Scientist: A tryptophan juts from this glutamate-rich, mostly helical site. The target is the putative catalytic core of a metagenomic MazG NTP pyrophosphohydrolase: MEIGRIVVPEFEALVQRERVEQDDKWGVQNHTPYKWMTILTEELGELAQTILDLTKEADGSNRLTMVTESELIHVASVCKAMWESGKRQGWL

The starting antibody Fv is: VH: EVKLLESGPGLVQPSQTLSLTCTVSGFSLTDYEVSWVRQPPGKGLEWIAAIFGDGRKKYNSALKSRLSINRDTSKSQVFLKMNSLQTEDTAIYFCTRSRPFHPMDYWGPGTMVTVSS VL: DIQMTQSPPSLSASLGDKVTITCQASQDVNTYLAWYQQKPGKAPRQLIRYASSLILGTPSRFSGSGSGRDFSFSISNVASEDIASYYCLQDRRWITFGAGTKLEIK

Backbone model:
């Protein structure tokens, strides 16, 4: 038993975990670059809207931190899915 | 603007087959999962079936033998059939959509189905 | 199949109270848990996804937490418009709703 040391998940590990879970739920996705761009833009829009909503509120620091972390992981997961898809399909 | 709208027969008799249609707009069925969810009067929500953007289908295991989900992507319609109706199948039937990270983010208003003789 | 045990089945609260609803999954669902509000005669509305991420337009007095098998949903400063039934949903393996919690204001 390792006492006094905590393994903290890093961003890369969280993104990779999300990639595995999404492929398990939705299957391996092979889209065109145009469709990946649409998917990525939709997730980026969610992040942008969340940030804009928090800046309108008087005290958004805790909410900003929580929402931004989840949305960043989702955006990064789409980027990674696009990269993996491009490698499989040969256009990367 | 994303919309889902259920349509169905309203009143059906026991042992008959239920046929429901979900008509969607504002998104493509090839990009989103659509699910059917039912709610008996005064009771909770029960997921019934789903069809994924790639055409894969999933069914509630307790109901699977009586269910069929299909779609016509060119008409933006999802269809649910349920055989051998019983009075316990009386419920409001909703269709709802999902995508990665965003489960059941939009719902139709629901359609009431009453199974009685 | 993953079962979701939601507690309590009903709640009575005064305006301004903090209330908490819990869901327990029979199997690990990681953070693939969402919370829905359903007002009488209406379709459900998503409030929270990914256990703790507020949906755009969800008031900040709503919050969610948890991972794995144990999840909580809280409303601080309960208001009259919060009269509704609340449901958790897991979507890691198929889809399963909790039985629901009816919130009333006294």
């Amino acid at each position: 038993m390792e006492i006094g040391r905590i393994v903290v998940p890093e961003f890369e590990a969280l993104v990779q975990r999300e990639r595995v879970e999404q492929d398990d739920k939705w299957g391996v996705q092979n889209h065109t670059p145009y469709k990946w761009m649409t998917i990525l833009t939709e997730e980026l829009g969610e992040l942008a809207q969340t940030i804009l909503d928090l800046t309108k509120e008087a005290d958004g620091s805790n909410r900003l931190t929580m929402v931004t972390e989840s949305e960043l992981i989702h955006v990064a997961s789409v980027c990674k899915a696009m990269w993996e898809s491009g490698k499989r399909q040969g256009w990367l | 603007e994303v919309k889902l709208l259920e349509s169905g027969p309203g009143l059906v008799q026991p042992s008959q087959t239920l046929s429901l249609t979900c008509t969607v707009s504002g998104f493509s069925l090839t990009d989103y999962e659509v699910s059917w969810v039912r709610q008996p009067p005064g009771k909770g929500l029960e997921w019934i079936a789903a069809i994924f953007g790639d055409g894969r289908k999933k069914y509630n295991s307790a109901l699977k033998s009586r269910l069929s989900i299909n779609r016509d992507t060119s008409k933006s319609q999802v269809f649910l059939k349920m055989n051998s109706l019983q009075t316990e199948d009386t419920a409001i039937y909703f269709c709802t959509r999902s995508r990665p990270f965003h489960p059941m983010d939009y719902w139709g208003p629901g359609t009431m189905v009453t199974v009685s003789s | 199949d993953i079962q979701m045990t939601q507690s309590p089945p009903s709640l009575s609260a005064s305006l301004g109270d903090k209330v908490t609803i819990t869901c327990q999954a029979s199997q690990d669902v990681n953070t693939y848990l969402a919370w829905y509000q359903q007002k009488p005669g209406k379709a459900p509305r998503q409030l929270i996804r990914y256990a703790s991420s507020l949906i755009l337009g969800t008031p900040s007095r709503f919050s969610g937490s948890g991972s794995g098998r144990d999840f909580s949903f809280s409303i601080s400063n309960v208001a009259s418009e919060d009269i509704a039934s609340y449901y958790c949903l897991q979507d890691r393996r198929w889809i399963t709703f909790g039985a629901g919690t009816k919130l009333e204001i006294k």

Colleague: That tryptophan is W26. Antibody residues are labelled heavy or light and numbered sequentially along each chain; the rest are the target's. Every structure here is predicted, and every outcome is computed from it, not measured.

Scientist: What about heavy E to N at position 33, F to L at 101 and H to V at 102? Heavy E33 touches W26, heavy F101 meets E18, Q22 and H74, and heavy H102 contacts E43 and E46.

Colleague: The variant scores far below the parent, our best design so far. No reliable pose emerges, and no single edit can be blamed.

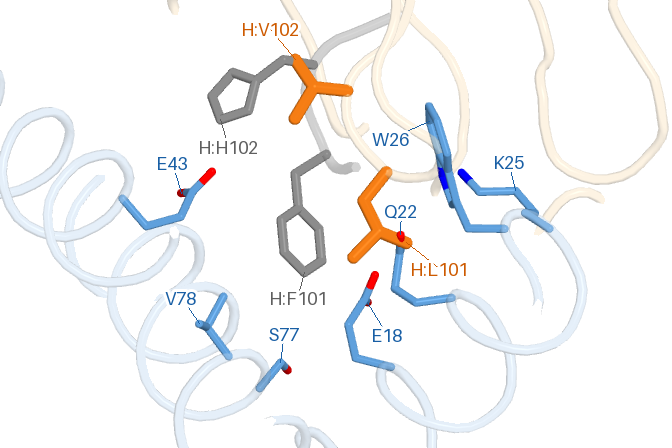
Heavy F to L at 101 and H to V at 102, overlaid on the parent's pose near Q22 and E43, with old side chains gray, new orange and target blue. Only one of the repeated predictions is pictured each time, with dashes for its possible hydrogen bonds; the text counts only contacts that most of the models share.

Scientist: And only heavy F to E at position 101, in CDR-H3?

Colleague: The predicted effect is strongly negative, again without a dependable pose. A carboxylate probably clashes with the surrounding glutamates.

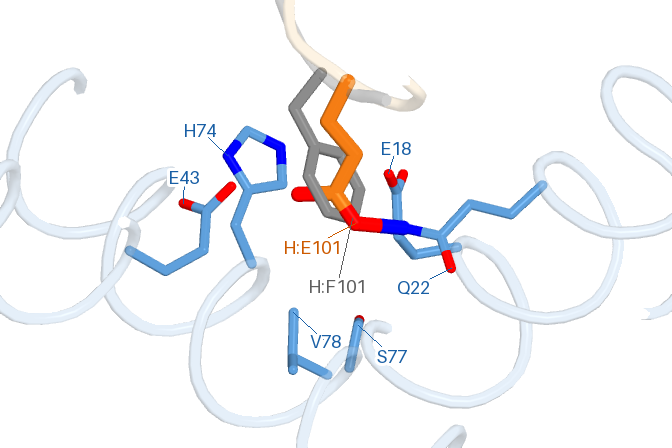
Heavy F to E at 101, with E18, E43 and H74.

Scientist: Heavy E to L at position 33, against W26?

Colleague: That scores above the parent and replaces it. Leucine keeps the contact, and likely suits the indole better than a charge does.

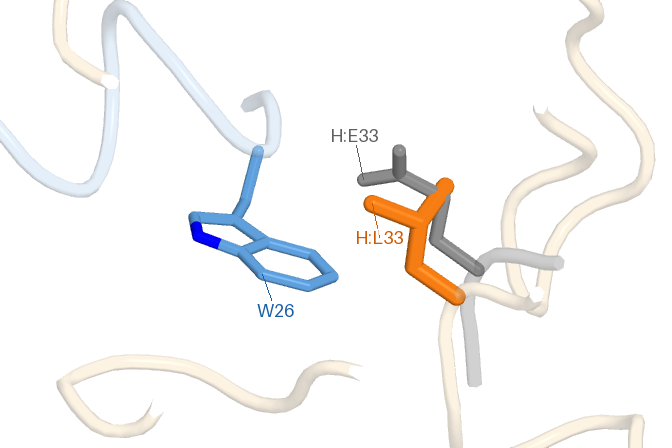
Heavy E to L at 33, with W26.

Scientist: Light Y to L at position 32? This CDR-L1 tyrosine hydrogen-bonds to E18 and touches E21.

Colleague: It scores level, so the parent stays. Leucine makes no lasting contact, but heavy F101 gains E43 and V78, perhaps compensating.

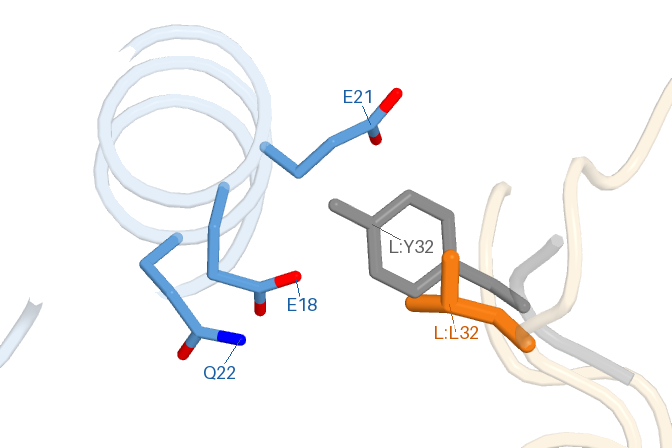
Light Y to L at 32, with E18 and E21.

Scientist: Suppose light Y to W at position 32 accompanies heavy S to E at 98, where serine grazes W26?

Colleague: The predicted effect is positive, and both carry forward. Heavy E98 forms a salt bridge with K25, while light W32 lies against E21, Q22 and K25. Either could explain the gain.

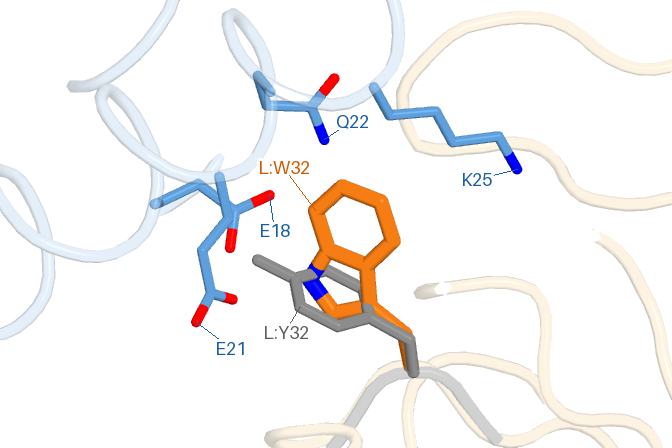
Light Y to W at 32, with E21, Q22 and K25.

Scientist: Light I to D at position 55, a CDR-L2 residue without steady target contact?

Colleague: The score is essentially unchanged. Aspartate makes no steady contact either, and isn't kept.

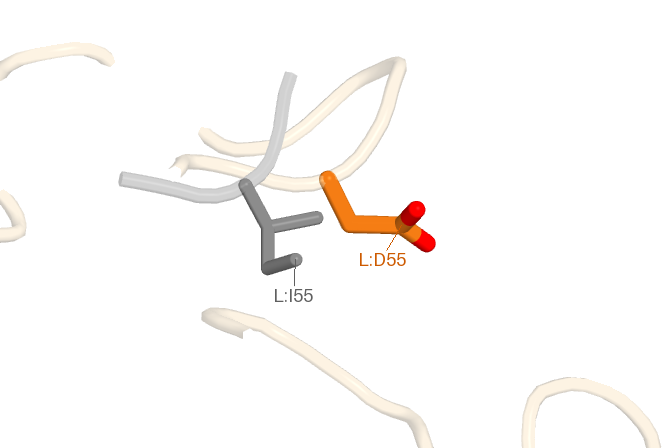
Light I to D at 55, with no target residue close enough to draw.

Scientist: Heavy F to L at position 101 with light W to N at 32? Those rings share Q22, and the phenylalanine also spans E18, E43, H74 and V78.

Colleague: This falls far below the parent. Leucine retains only E43 and H74, and asparagine loses touch. Shrinking both probably leaves the interface underfilled.

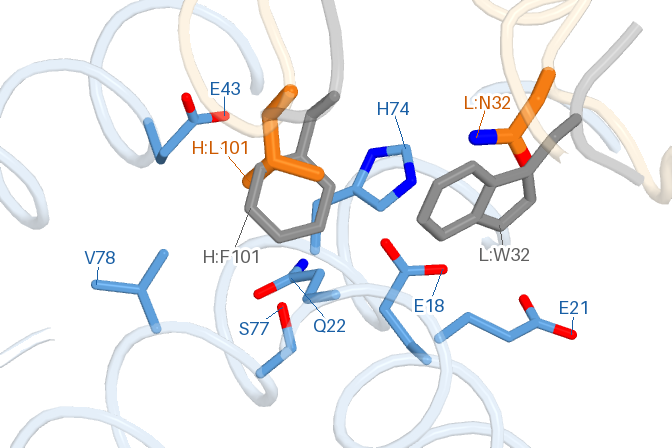
Heavy F to L at 101 and light W to N at 32, with E18, Q22 and H74.

Scientist: Heavy L to A at position 33 and E to S at 98? Both touch W26, and the glutamate pairs with K25.

Colleague: Together they score below the parent. Both still reach W26, but that salt bridge disappears. Lost charge pairing or thinner packing could be responsible.

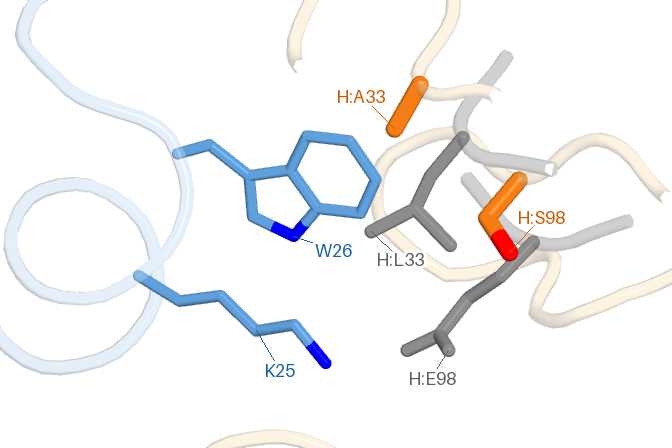
Heavy L to A at 33 and E to S at 98, with K25 and W26.

Scientist: Take heavy F to M at position 101, light Y to M at 50 and light R to Y at 92. Beside the phenylalanine's patch, light Y50 hydrogen-bonds to E18 and Q22, and light R92 pairs with E21 and D24.

Colleague: The predicted effect is negative. Both methionines keep H74 but lose E18 and Q22, and light Y92 trades salt bridges for a hydrogen bond to E21. Any of these losses might matter.

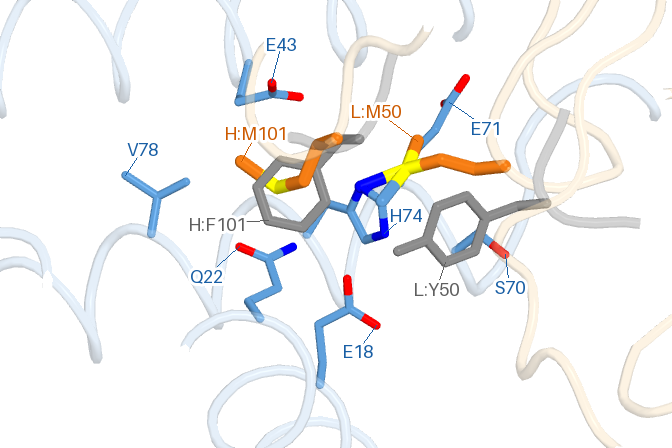
Heavy F to M at 101 and light Y to M at 50, with E18, Q22 and H74.

Scientist: Light N to Y at position 30 and R to N at 49? The asparagine touches R17 and E21; the framework arginine pairs with E46 and E71.

Colleague: That scores well below the parent. Light Y30 preserves its contacts, while light N49 loses both salt bridges. I suspect the missing positive charge, though neighboring contacts also go.

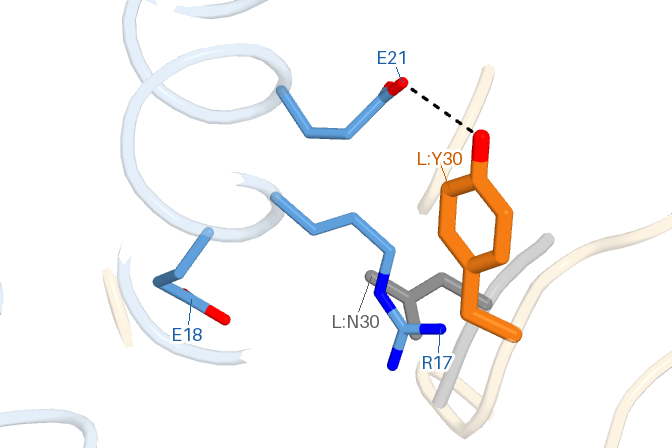
Light N to Y at 30, with R17 and E21.

Scientist: Heavy R to K at position 99, light S to I at 53 and light W to G at 94? The arginine pairs with E42 and E43, the serine brushes S70, and the tryptophan skims K25.

Colleague: Scoring above the parent, this variant takes over. Heavy K99 keeps only E42, light G94 loses contact, and light I53 settles against V67, S70 and E71. That added packing is a plausible cause, but isn't isolated.

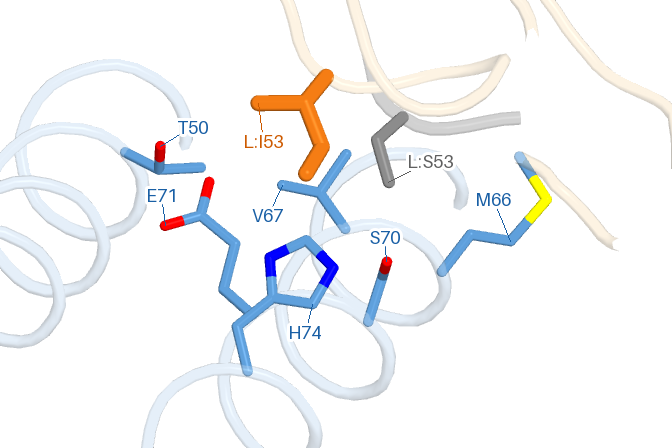
Light S to I at 53, with V67, S70 and E71.

Scientist: Heavy F to I at position 101, where the ring stretches from E18 to V78?

Colleague: It scores below the parent. Isoleucine holds E43 and H74 but misses E18, Q22 and V78, suggesting that hydrophobicity needs reach too.

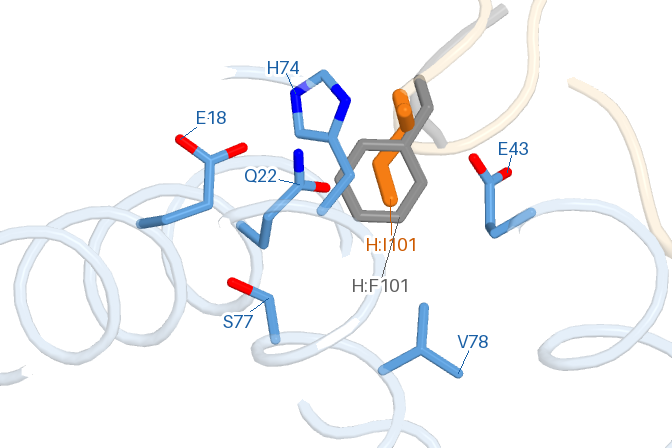
Heavy F to I at 101, with E43, H74 and V78.

Scientist: And heavy F to W at position 101, in that same pocket?

Colleague: The predicted effect is neutral, so phenylalanine stays. Tryptophan covers the same residues plus S77 and hydrogen-bonds to E18 and H74. Light Y50 loses its bond to Q22, possibly offsetting this.

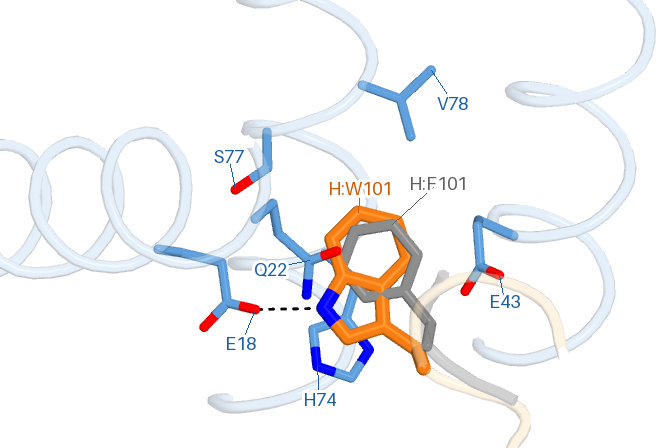
Heavy F to W at 101, with E18, H74 and S77.

Scientist: Heavy E to Y at position 98, replacing a partner of K25 and W26?

Colleague: Here the predicted effect is sharply negative. Tyrosine touches W26, but K25 loses its salt bridges to both this position and light D91. Serine was less disruptive to that network, so bulk probably contributes alongside lost charge.

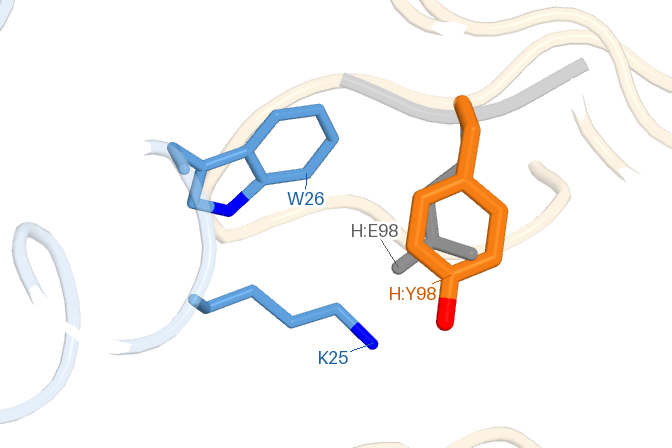
Heavy E to Y at 98, with K25 and W26.

Scientist: Light W to Y at position 32, where the indole covers E21, Q22 and K25?

Colleague: The reversal scores below the parent. Tyrosine regains the E18 hydrogen bond but gives up Q22 and K25. The broader ring apparently helps in its own right.

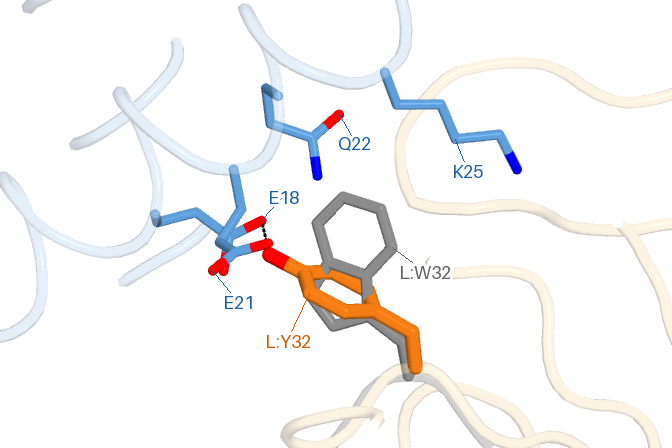
Light W to Y at 32, with E18, Q22 and K25.

Scientist: Which design is best overall?

Colleague: The one carrying heavy L33, E98 and K99 with light W32, I53 and G94. It scores far above the start, with a moderately confident predicted interface: VH: EVKLLESGPGLVQPSQTLSLTCTVSGFSLTDYLVSWVRQPPGKGLEWIAAIFGDGRKKYNSALKSRLSINRDTSKSQVFLKMNSLQTEDTAIYFCTREKPFHPMDYWGPGTMVTVSS VL: DIQMTQSPPSLSASLGDKVTITCQASQDVNTWLAWYQQKPGKAPRQLIRYASILILGTPSRFSGSGSGRDFSFSISNVASEDIASYYCLQDRRGITFGAGTKLEIK

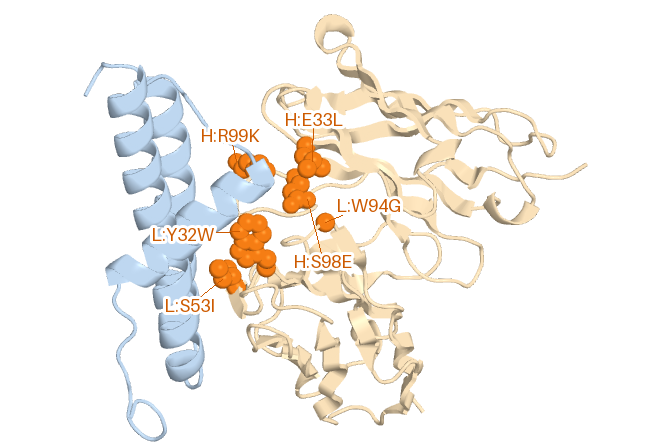
The final complex, target pale blue and binder pale orange, with changed side chains as orange spheres.

Scientist: So what does this target want?

Colleague: The predictions favor a large aromatic at heavy 101 against H74 and V78, leucine at heavy 33 against W26, glutamate at heavy 98 for K25, and tryptophan at light 32. Less certainly, they favor isoleucine at light 53, tyrosine at light 50, and positive charges at heavy 99, light 49 and light 92 facing the target's acids. Avoid acidic or smaller aliphatic residues at heavy 101, and tyrosine at heavy 98.